# Substitutions in a minibinder against MobC

The target is the plasmid mobilization relaxosome protein MobC from Limosilactobacillus coleohominis, and the binder is a 63-residue minibinder.

Target sequence: MVEDNLDPELENDNTKNHMVQVRMNNKEFRKFWLVRRKLKADNNSSTLRMLIKLAADNNGESIEDELQKQVLMEDISASTQALLRQITGIANNVNQIAYGVNKLNSNDPDNQPSWDWIVKNVQQVNQQVPELHQLIETIKQKVGA

Starting binder sequence: MKKKKKMKLKFYIEIIDGDLTIVMEIVEDDEVISEEVIDLSNPHFTDKMLAFIKKYPKLKKKQ

Here is the predicted structure of the unmutated complex.
Amino acid sequence: MVEDNLDPELENDNTKNHMVQVRMNNKEFRKFWLVRRKLKADNNSSTLRMLIKLAADNNGESIEDELQKQVLMEDISASTQALLRQITGIANNVNQIAYGVNKLNSNDPDNQPSWDWIVKNVQQVNQQVPELHQLIETIKQKVGA
Amino acid sequence: MKKKKKMKLKFYIEIIDGDLTIVMEIVEDDEVISEEVIDLSNPHFTDKMLAFIKKYPKLKKKQ
């Protein structure tokens, strides 16, 4: 077979066994140095390896864009968890209002809620709504970015 | 001996058409006899909640 020398062990070998030598004029080297700075690479060889990886693994996106996408995805996940916690808190609070009103059916005068208690707890739900809307708007901005 | 009707108030959160809403129900013997849905973005939702609670028959008897 034409591919008999393609050993999987050789493909997984990360030893840097191959050398390519390149001469650059002053204009070319100035551009190469700018790329090295943008990539924050440690040396010229590292710069070349990063460029090869970007060209081989990617359809025109920069490594900086890939890192920004990853950070944004983690940020969206955290914001979504915060939103779910806020919704759960509101759901619990509205359930407690209904539970308190339902105690009127028990005919237990020591455990019956007052109208003032009901109003206070309904207003507490209202106090939670601004943060909820801020979280929703924050997530919309991040997804639209 | 007549069996006392079981009546309760139920509040819960739903997402309806992308909006967070409070669903308020009065349930009698497992049948929903009154229901109102209020968007949390409605600036009057607290007044609507209180008005719905006033509809609860047990509360009317105590007034």

The site lies along two helical stretches of MobC, I87 to N105 and W115 to I136, where hydrophobic side chains alternate with a few polar ones. The binder's first strand lays L9, F11 and I13 against the first stretch. Its helix meets the second through F45, T46, M49, L50, I53 and K54, and the following loop brings Y56 and L59 to the region around target V101 and L104. Throughout, residues numbered 87 or higher belong to the target.

All structures and binding outcomes here are computed, and none has been checked by experiment. Each round modifies the best design so far, called the parent.

## Round 1: I13T

Binder I13, on the first strand, rests against target I90, A91 and V94. What I13T does, in the prediction, is sharply reduce binding, so the parent stays. The variant cannot be placed on the target with confidence. Threonine is smaller and carries a hydroxyl, probably a poor match for this nonpolar patch.

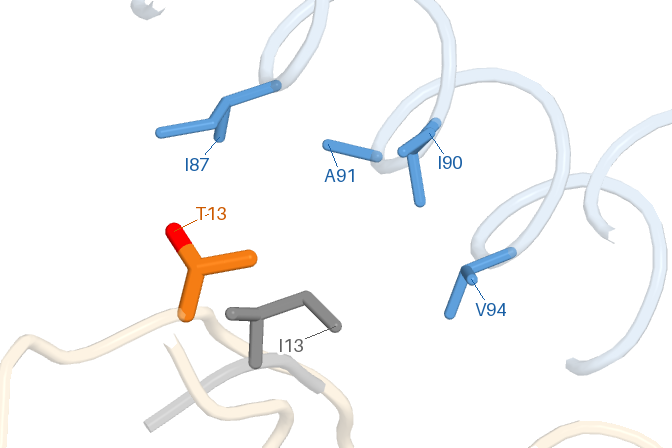
I13T beside target I87, I90, A91 and V94, with the old side chain in gray, the new one in orange and target residues in blue. Only one of the repeated predictions is pictured each time, with dashes for its possible hydrogen bonds; only those that persist from model to model count as bonds in the text.

## Round 2: I13A

Alanine now replaces the same isoleucine facing target I90, A91 and V94. Engineered into the parent, I13A greatly loosens predicted binding and is dropped. Again no reliable binding mode emerges. Since alanine adds no polar group, lost hydrophobic bulk is the simplest explanation for both results.

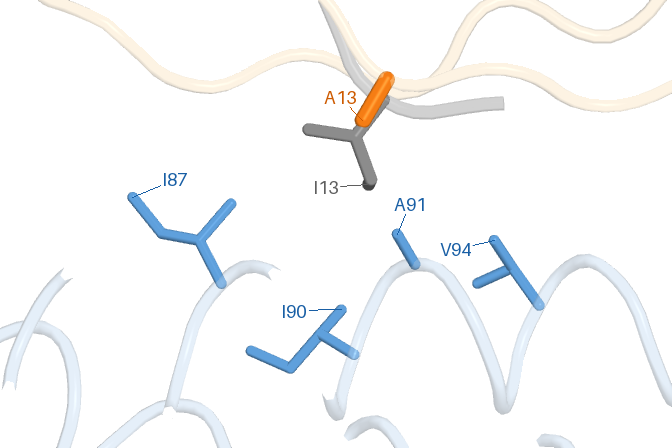
I13A laid onto the parent's pose, with target I87, I90, A91 and V94.

## Round 3: Y12F

Binder Y12, also on the first strand, only grazes target V94. The Y12F variant is expected to bind about as well as the parent and is not kept. F12 makes the same glancing contact, suggesting that the hydroxyl matters little. Elsewhere, binder I53 gains contact with target W115, while binder M7 loses its backbone hydrogen bond to target N105.

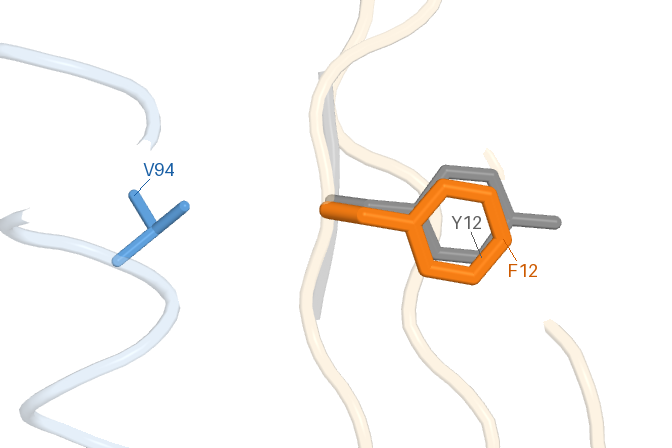
Y12F beside target V94.

## Round 4: K4Q and F45V

Binder K4 sits in a loop with no lasting target contact, whereas F45, in the helix, lies against target V125, N126 and V129. With K4Q and F45V introduced, predicted affinity falls, and the parent stands.

Q4 makes no steady contact either, and V45 merely brushes N126. Binder M7, T46 and I53 also lose their respective contacts with target N105, N126 and V101. Valine may be too short here, and it is a weak helix former, though its effect cannot be separated from that of K4Q.

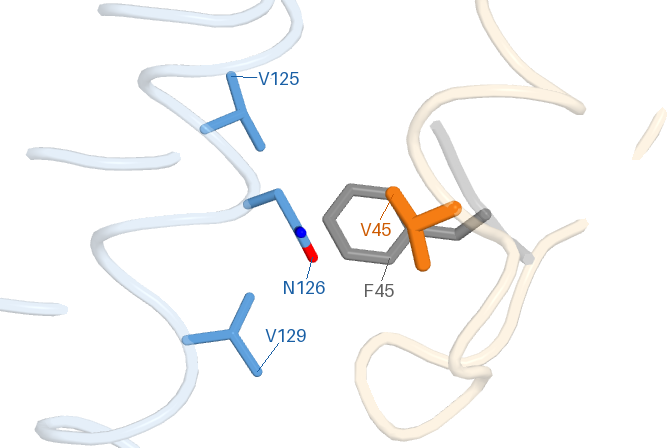
F45V with target V125, N126 and V129.

## Round 5: K54I

Binder K54 lies in the helix against target W115. K54I, applied to this parent, is predicted to yield a much looser binder and is discarded.

I54 still touches W115, but the binder shifts. Its M7 loses the hydrogen bond to target N105, I13 leaves target V94, and F45 leaves target V129. A long, flexible, positively charged side chain may suit the tryptophan ring better than a short, branched one.

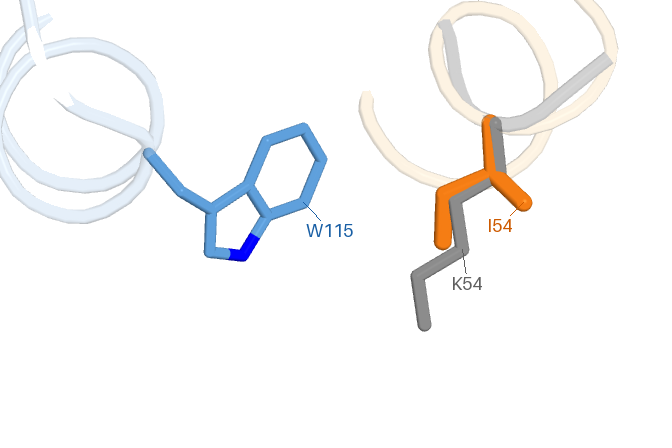
K54I beside target W115.

## Round 6: M49F

Binder M49 extends from the helix to target V122. What M49F does is reduce predicted binding drastically, leaving the parent in place. No dependable arrangement of the complex is found. A rigid ring plausibly cannot fit a space to which flexible methionine adapts.

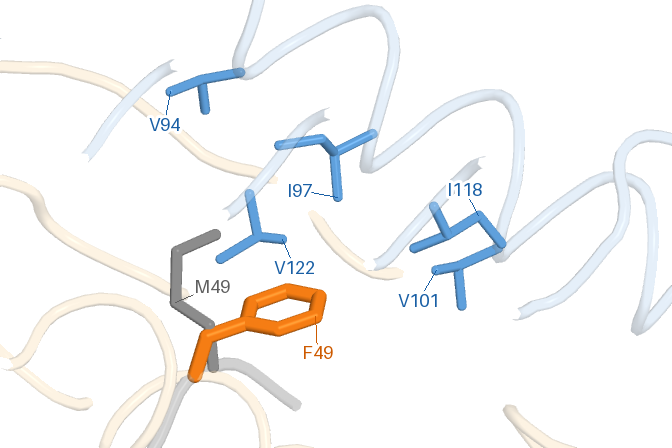
M49F among target V94, I97, V101, I118 and V122.

## Round 7: S41P and Y56K

Both positions are in binder loops. S41 lightly touches target H133, while Y56 leans on target V101 and hydrogen bonds to N102 and N105. Engineered into the parent, S41P and Y56K severely loosen modelled binding, and neither is retained.

The variant's placement is too uncertain to assign contacts. Lysine may cover V101 less well than a ring, or proline may distort its loop, and the pair does not reveal which matters more.

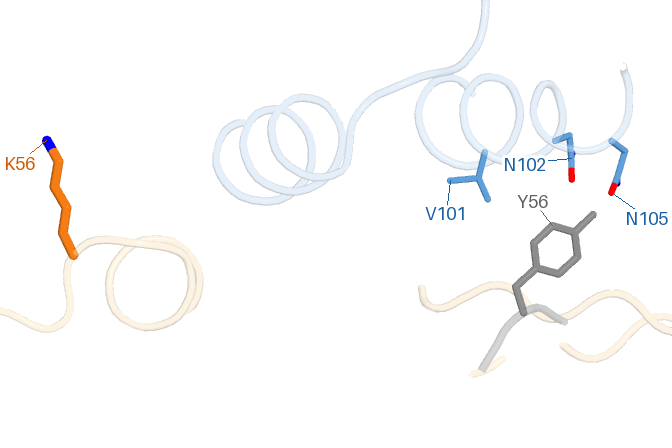
Y56K laid onto the parent's pose, with target V101, N102 and N105.

## Round 8: F45L

This substitution returns to binder F45, whose ring spans target V125, N126 and V129. The F45L variant is predicted to bind more avidly than the parent, and it becomes the new parent.

L45 keeps only the N126 contact, and binder T46 no longer touches that residue, so the contacts alone do not explain the gain. Leucine favors helices and may sit more comfortably than phenylalanine while reaching farther than valine.

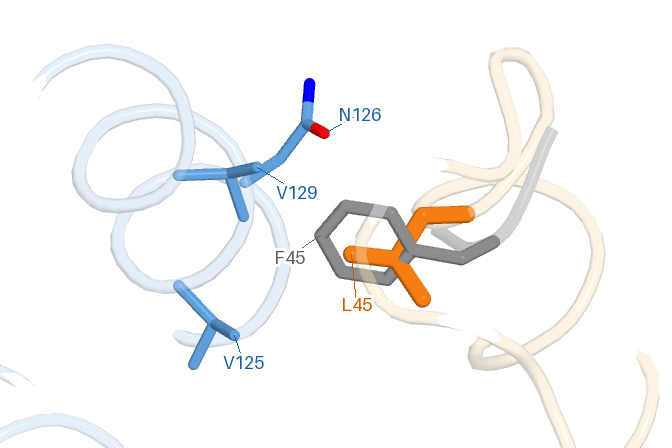
F45L with target V125, N126 and V129.

## Round 9: L50F

Binder L50, in the helix, nestles against target W115, V119 and V122. With L50F introduced, computed affinity falls steeply, and the substitution is dropped.

F50 meets the same residues, and binder L40 even gains contact with target V129. Nothing in these contacts accounts for the loss, although the larger ring might strain an already snug fit.

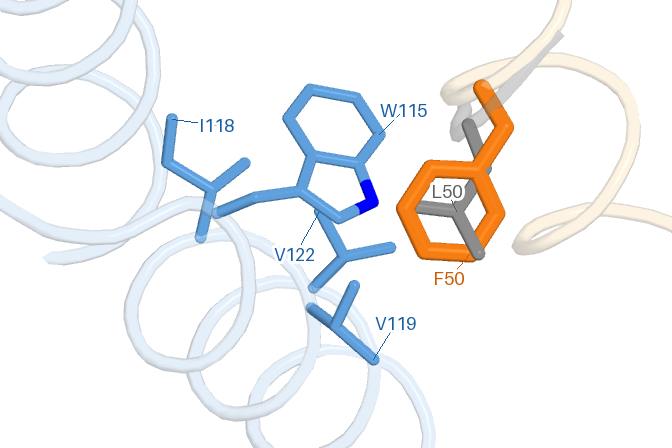
L50F among target W115, I118, V119 and V122.

## Round 10: I13L

In the current parent, binder I13 has steady contact only with target A91. I13L yields a binder predicted to be equivalent to the parent, which is kept.

L13 reaches both I90 and A91, while binder L20 loses target L132. Unlike threonine and alanine, leucine preserves the size and nonpolar character of isoleucine, which probably explains its tolerance.

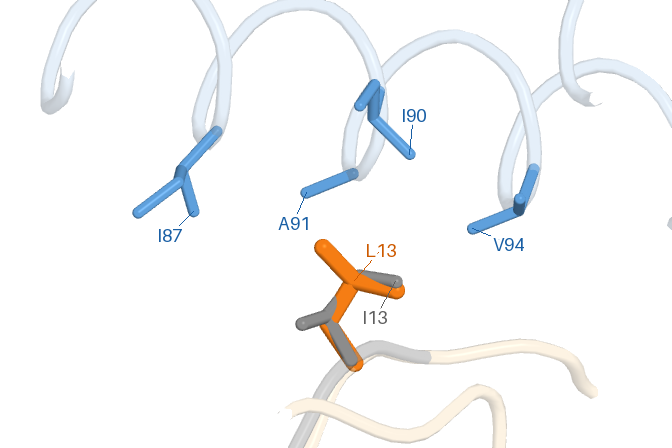
I13L with target I87, I90, A91 and V94.

## Round 11: Y56F and L59I

In the loop after the binder's helix, Y56 now touches target V101 and hydrogen bonds to N105, and L59 contacts target L104 and W115. What Y56F and L59I do together is leave predicted binding about as it was, so the parent is unchanged.

F56 stays on V101 without the hydrogen bond, and I59 adds V101 to the contacts leucine made. The hydroxyl may be dispensable, or the added packing may offset its loss.

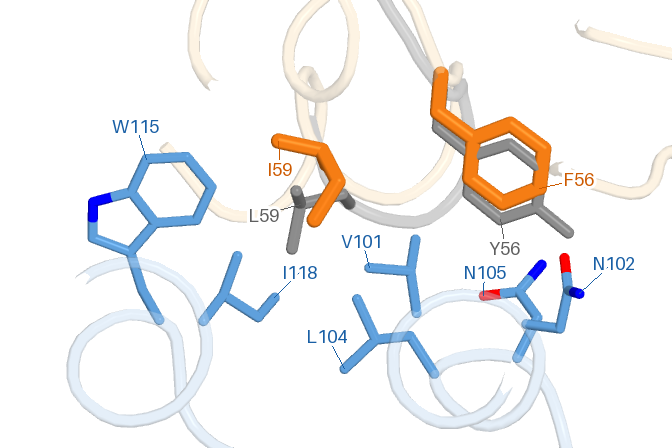
Y56F and L59I with target V101, N102, L104, N105, W115 and I118.

## Round 12: K54R

Arginine replaces binder K54 where the helix meets target W115. Engineered into the parent, K54R is expected to preserve binding, and it is not carried forward.

R54 also lies against W115. Set beside K54I, this suggests a preference for a long cationic side chain, which can offer an aromatic ring both hydrocarbon surface and a favorable charge.

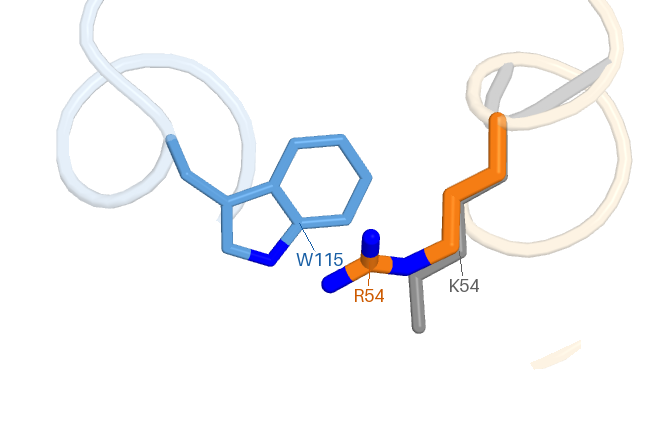
K54R beside target W115.

## Round 13: I13V

Valine shortens binder I13, next to target A91, by one carbon. The I13V variant is predicted to bind about as well as the parent, which keeps its isoleucine.

V13 contacts target I90 and A91. Valine and threonine have nearly the same shape, so their different outcomes point to polarity as threonine's problem, with the caveat that they are tested in different parents.

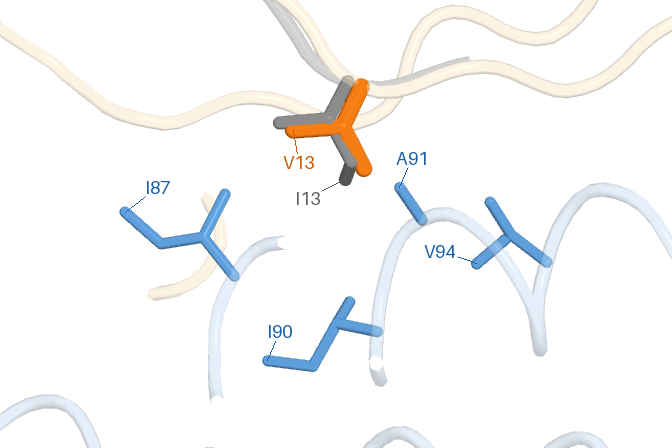
I13V with target I87, I90, A91 and V94.

## Round 14: D19E and L20I

On the binder's second strand, D19 has no persistent target contact, and L20 touches target I87 and L132. With D19E and L20I introduced, predicted affinity holds steady, and neither is adopted.

E19 likewise finds no partner, I20 keeps both contacts, and binder L40 picks up target I90. Each substitution conserves the original chemistry, which may be why so little changes.

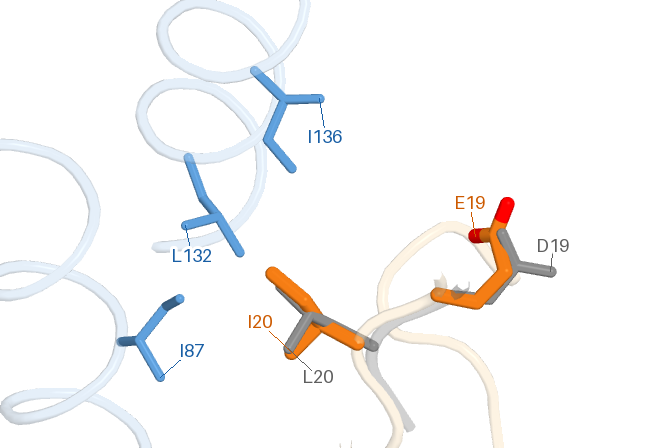
L20I and D19E with target I87, L132 and I136.

## Round 15: M7L and I53Y

Binder M7, in a loop, makes a backbone hydrogen bond to target N105, and helix residue I53 sits against target V101 and I118. Applied together, M7L and I53Y yield a far looser binder in the prediction and are rejected.

The variant has no trustworthy docked position. A backbone bond need not depend on the side chain, so a bulky, polar-tipped tyrosine between aliphatic residues is the likelier cause, but neither substitution is tested alone.

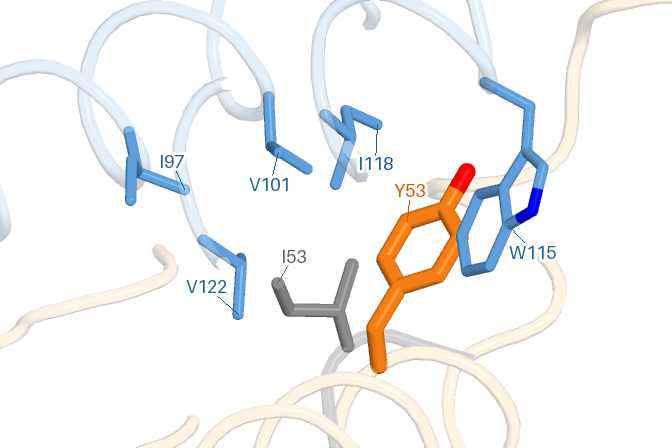
I53Y laid onto the parent's pose, with target I97, V101, W115, I118 and V122.

## Round 16: K10V and K62W

Binder K10, on the first strand, skims target A98, and K62, in the terminal loop, contacts target L104. What K10V and K62W do is leave modelled binding essentially unchanged, so the parent remains.

V10 still only skims A98, while W62 settles against target Q112 instead of L104. The large ring appears to exchange one peripheral contact for another.

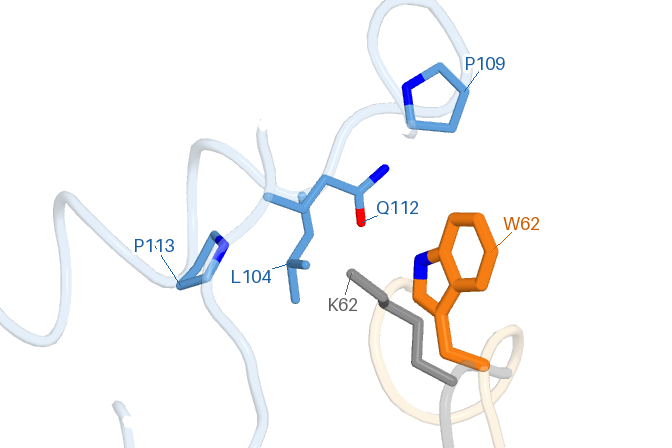
K62W with target L104, P109, Q112 and P113.

## Round 17: K8R

Binder K8, on the first strand, makes marginal contact with target N102. Engineered into the parent, K8R preserves predicted binding and is not taken up. R8 is just as marginal, consistent with a charge-conserving change at a position that contributes little.

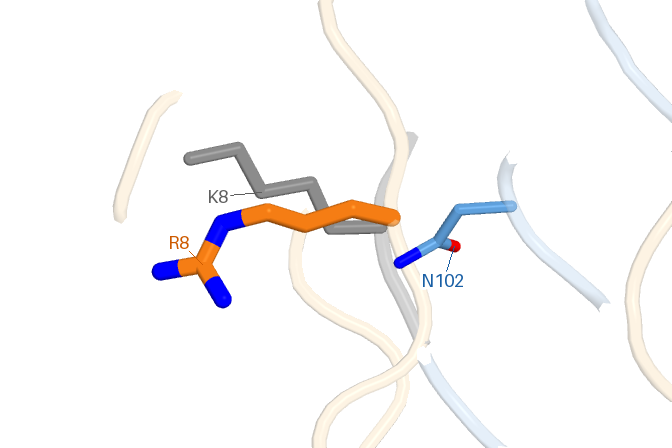
K8R beside target N102.

## Round 18: F11M and Y56F

Binder F11, on the first strand, covers target V94, I97 and A98, while loop residue Y56 touches target V101 and hydrogen bonds to N105. The variant with F11M and Y56F is expected to bind more avidly than the parent, and both substitutions are kept.

M11 meets the same residues as F11, and F56 rests against V101 and N105. Binder K58 gains a hydrogen bond to the backbone of target S106, and binder K62 gains contact with target W115. Flexible methionine may let the strand and loop settle better. Y56F brings no predicted gain alongside L59I in round 11, but neither round isolates it, so the credit belongs to the pair.

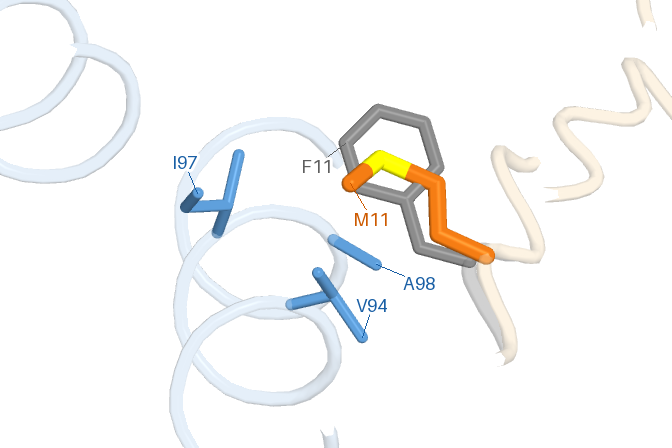
F11M with target V94, I97 and A98.

## The design with F11M, F45L and Y56F

The best design overall carries F11M, F45L and Y56F. It is predicted to bind far better than the starting design, and its interface is modelled with confidence.

Final binder sequence: MKKKKKMKLKMYIEIIDGDLTIVMEIVEDDEVISEEVIDLSNPHLTDKMLAFIKKFPKLKKKQ

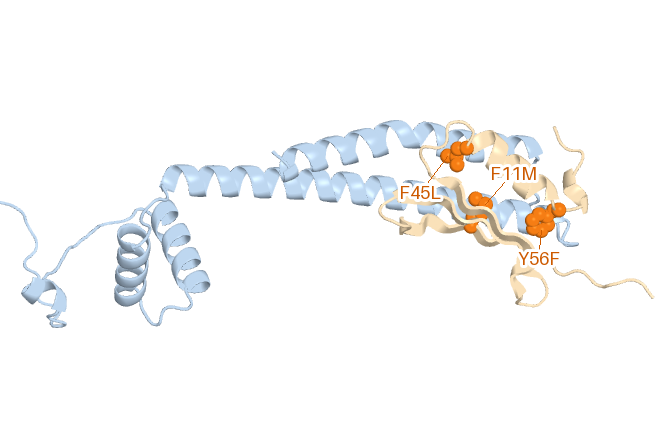
The whole final complex, with the target in pale blue, the binder in pale orange and the side chains changed by F11M, F45L and Y56F as orange spheres.

## What MobC wants from a binder

The predictions favor a hydrophobic face with closely matched side chain sizes. On the binder's first strand, L9, M11 and I13 follow the target helix from I90 to V101, supported by backbone hydrogen bonds from binder M7 and L9 to target N105 and N102. Position 13 accepts isoleucine, leucine or valine, but fares badly with alanine or threonine. Methionine at 11 is favored together with phenylalanine at 56, which keeps a ring against target V101.

On the binder's helix, the favored residues are leucine at 45 against target N126, methionine at 49 and leucine at 50 around target V122, and isoleucine at 53 against target V101 and W115. Lysine or arginine at 54 suits W115. The changes tried at binder positions 8, 10, 12, 19, 20, 59 and 62, several of them in pairs, make little predicted difference.

The predictions argue against phenylalanine at 49 or 50 and isoleucine at 54. They also disfavor valine at 45, tyrosine at 53 and lysine at 56, although that evidence comes only from paired substitutions. On this surface, a well-fitting side chain appears to matter more than added bulk or additional contacts.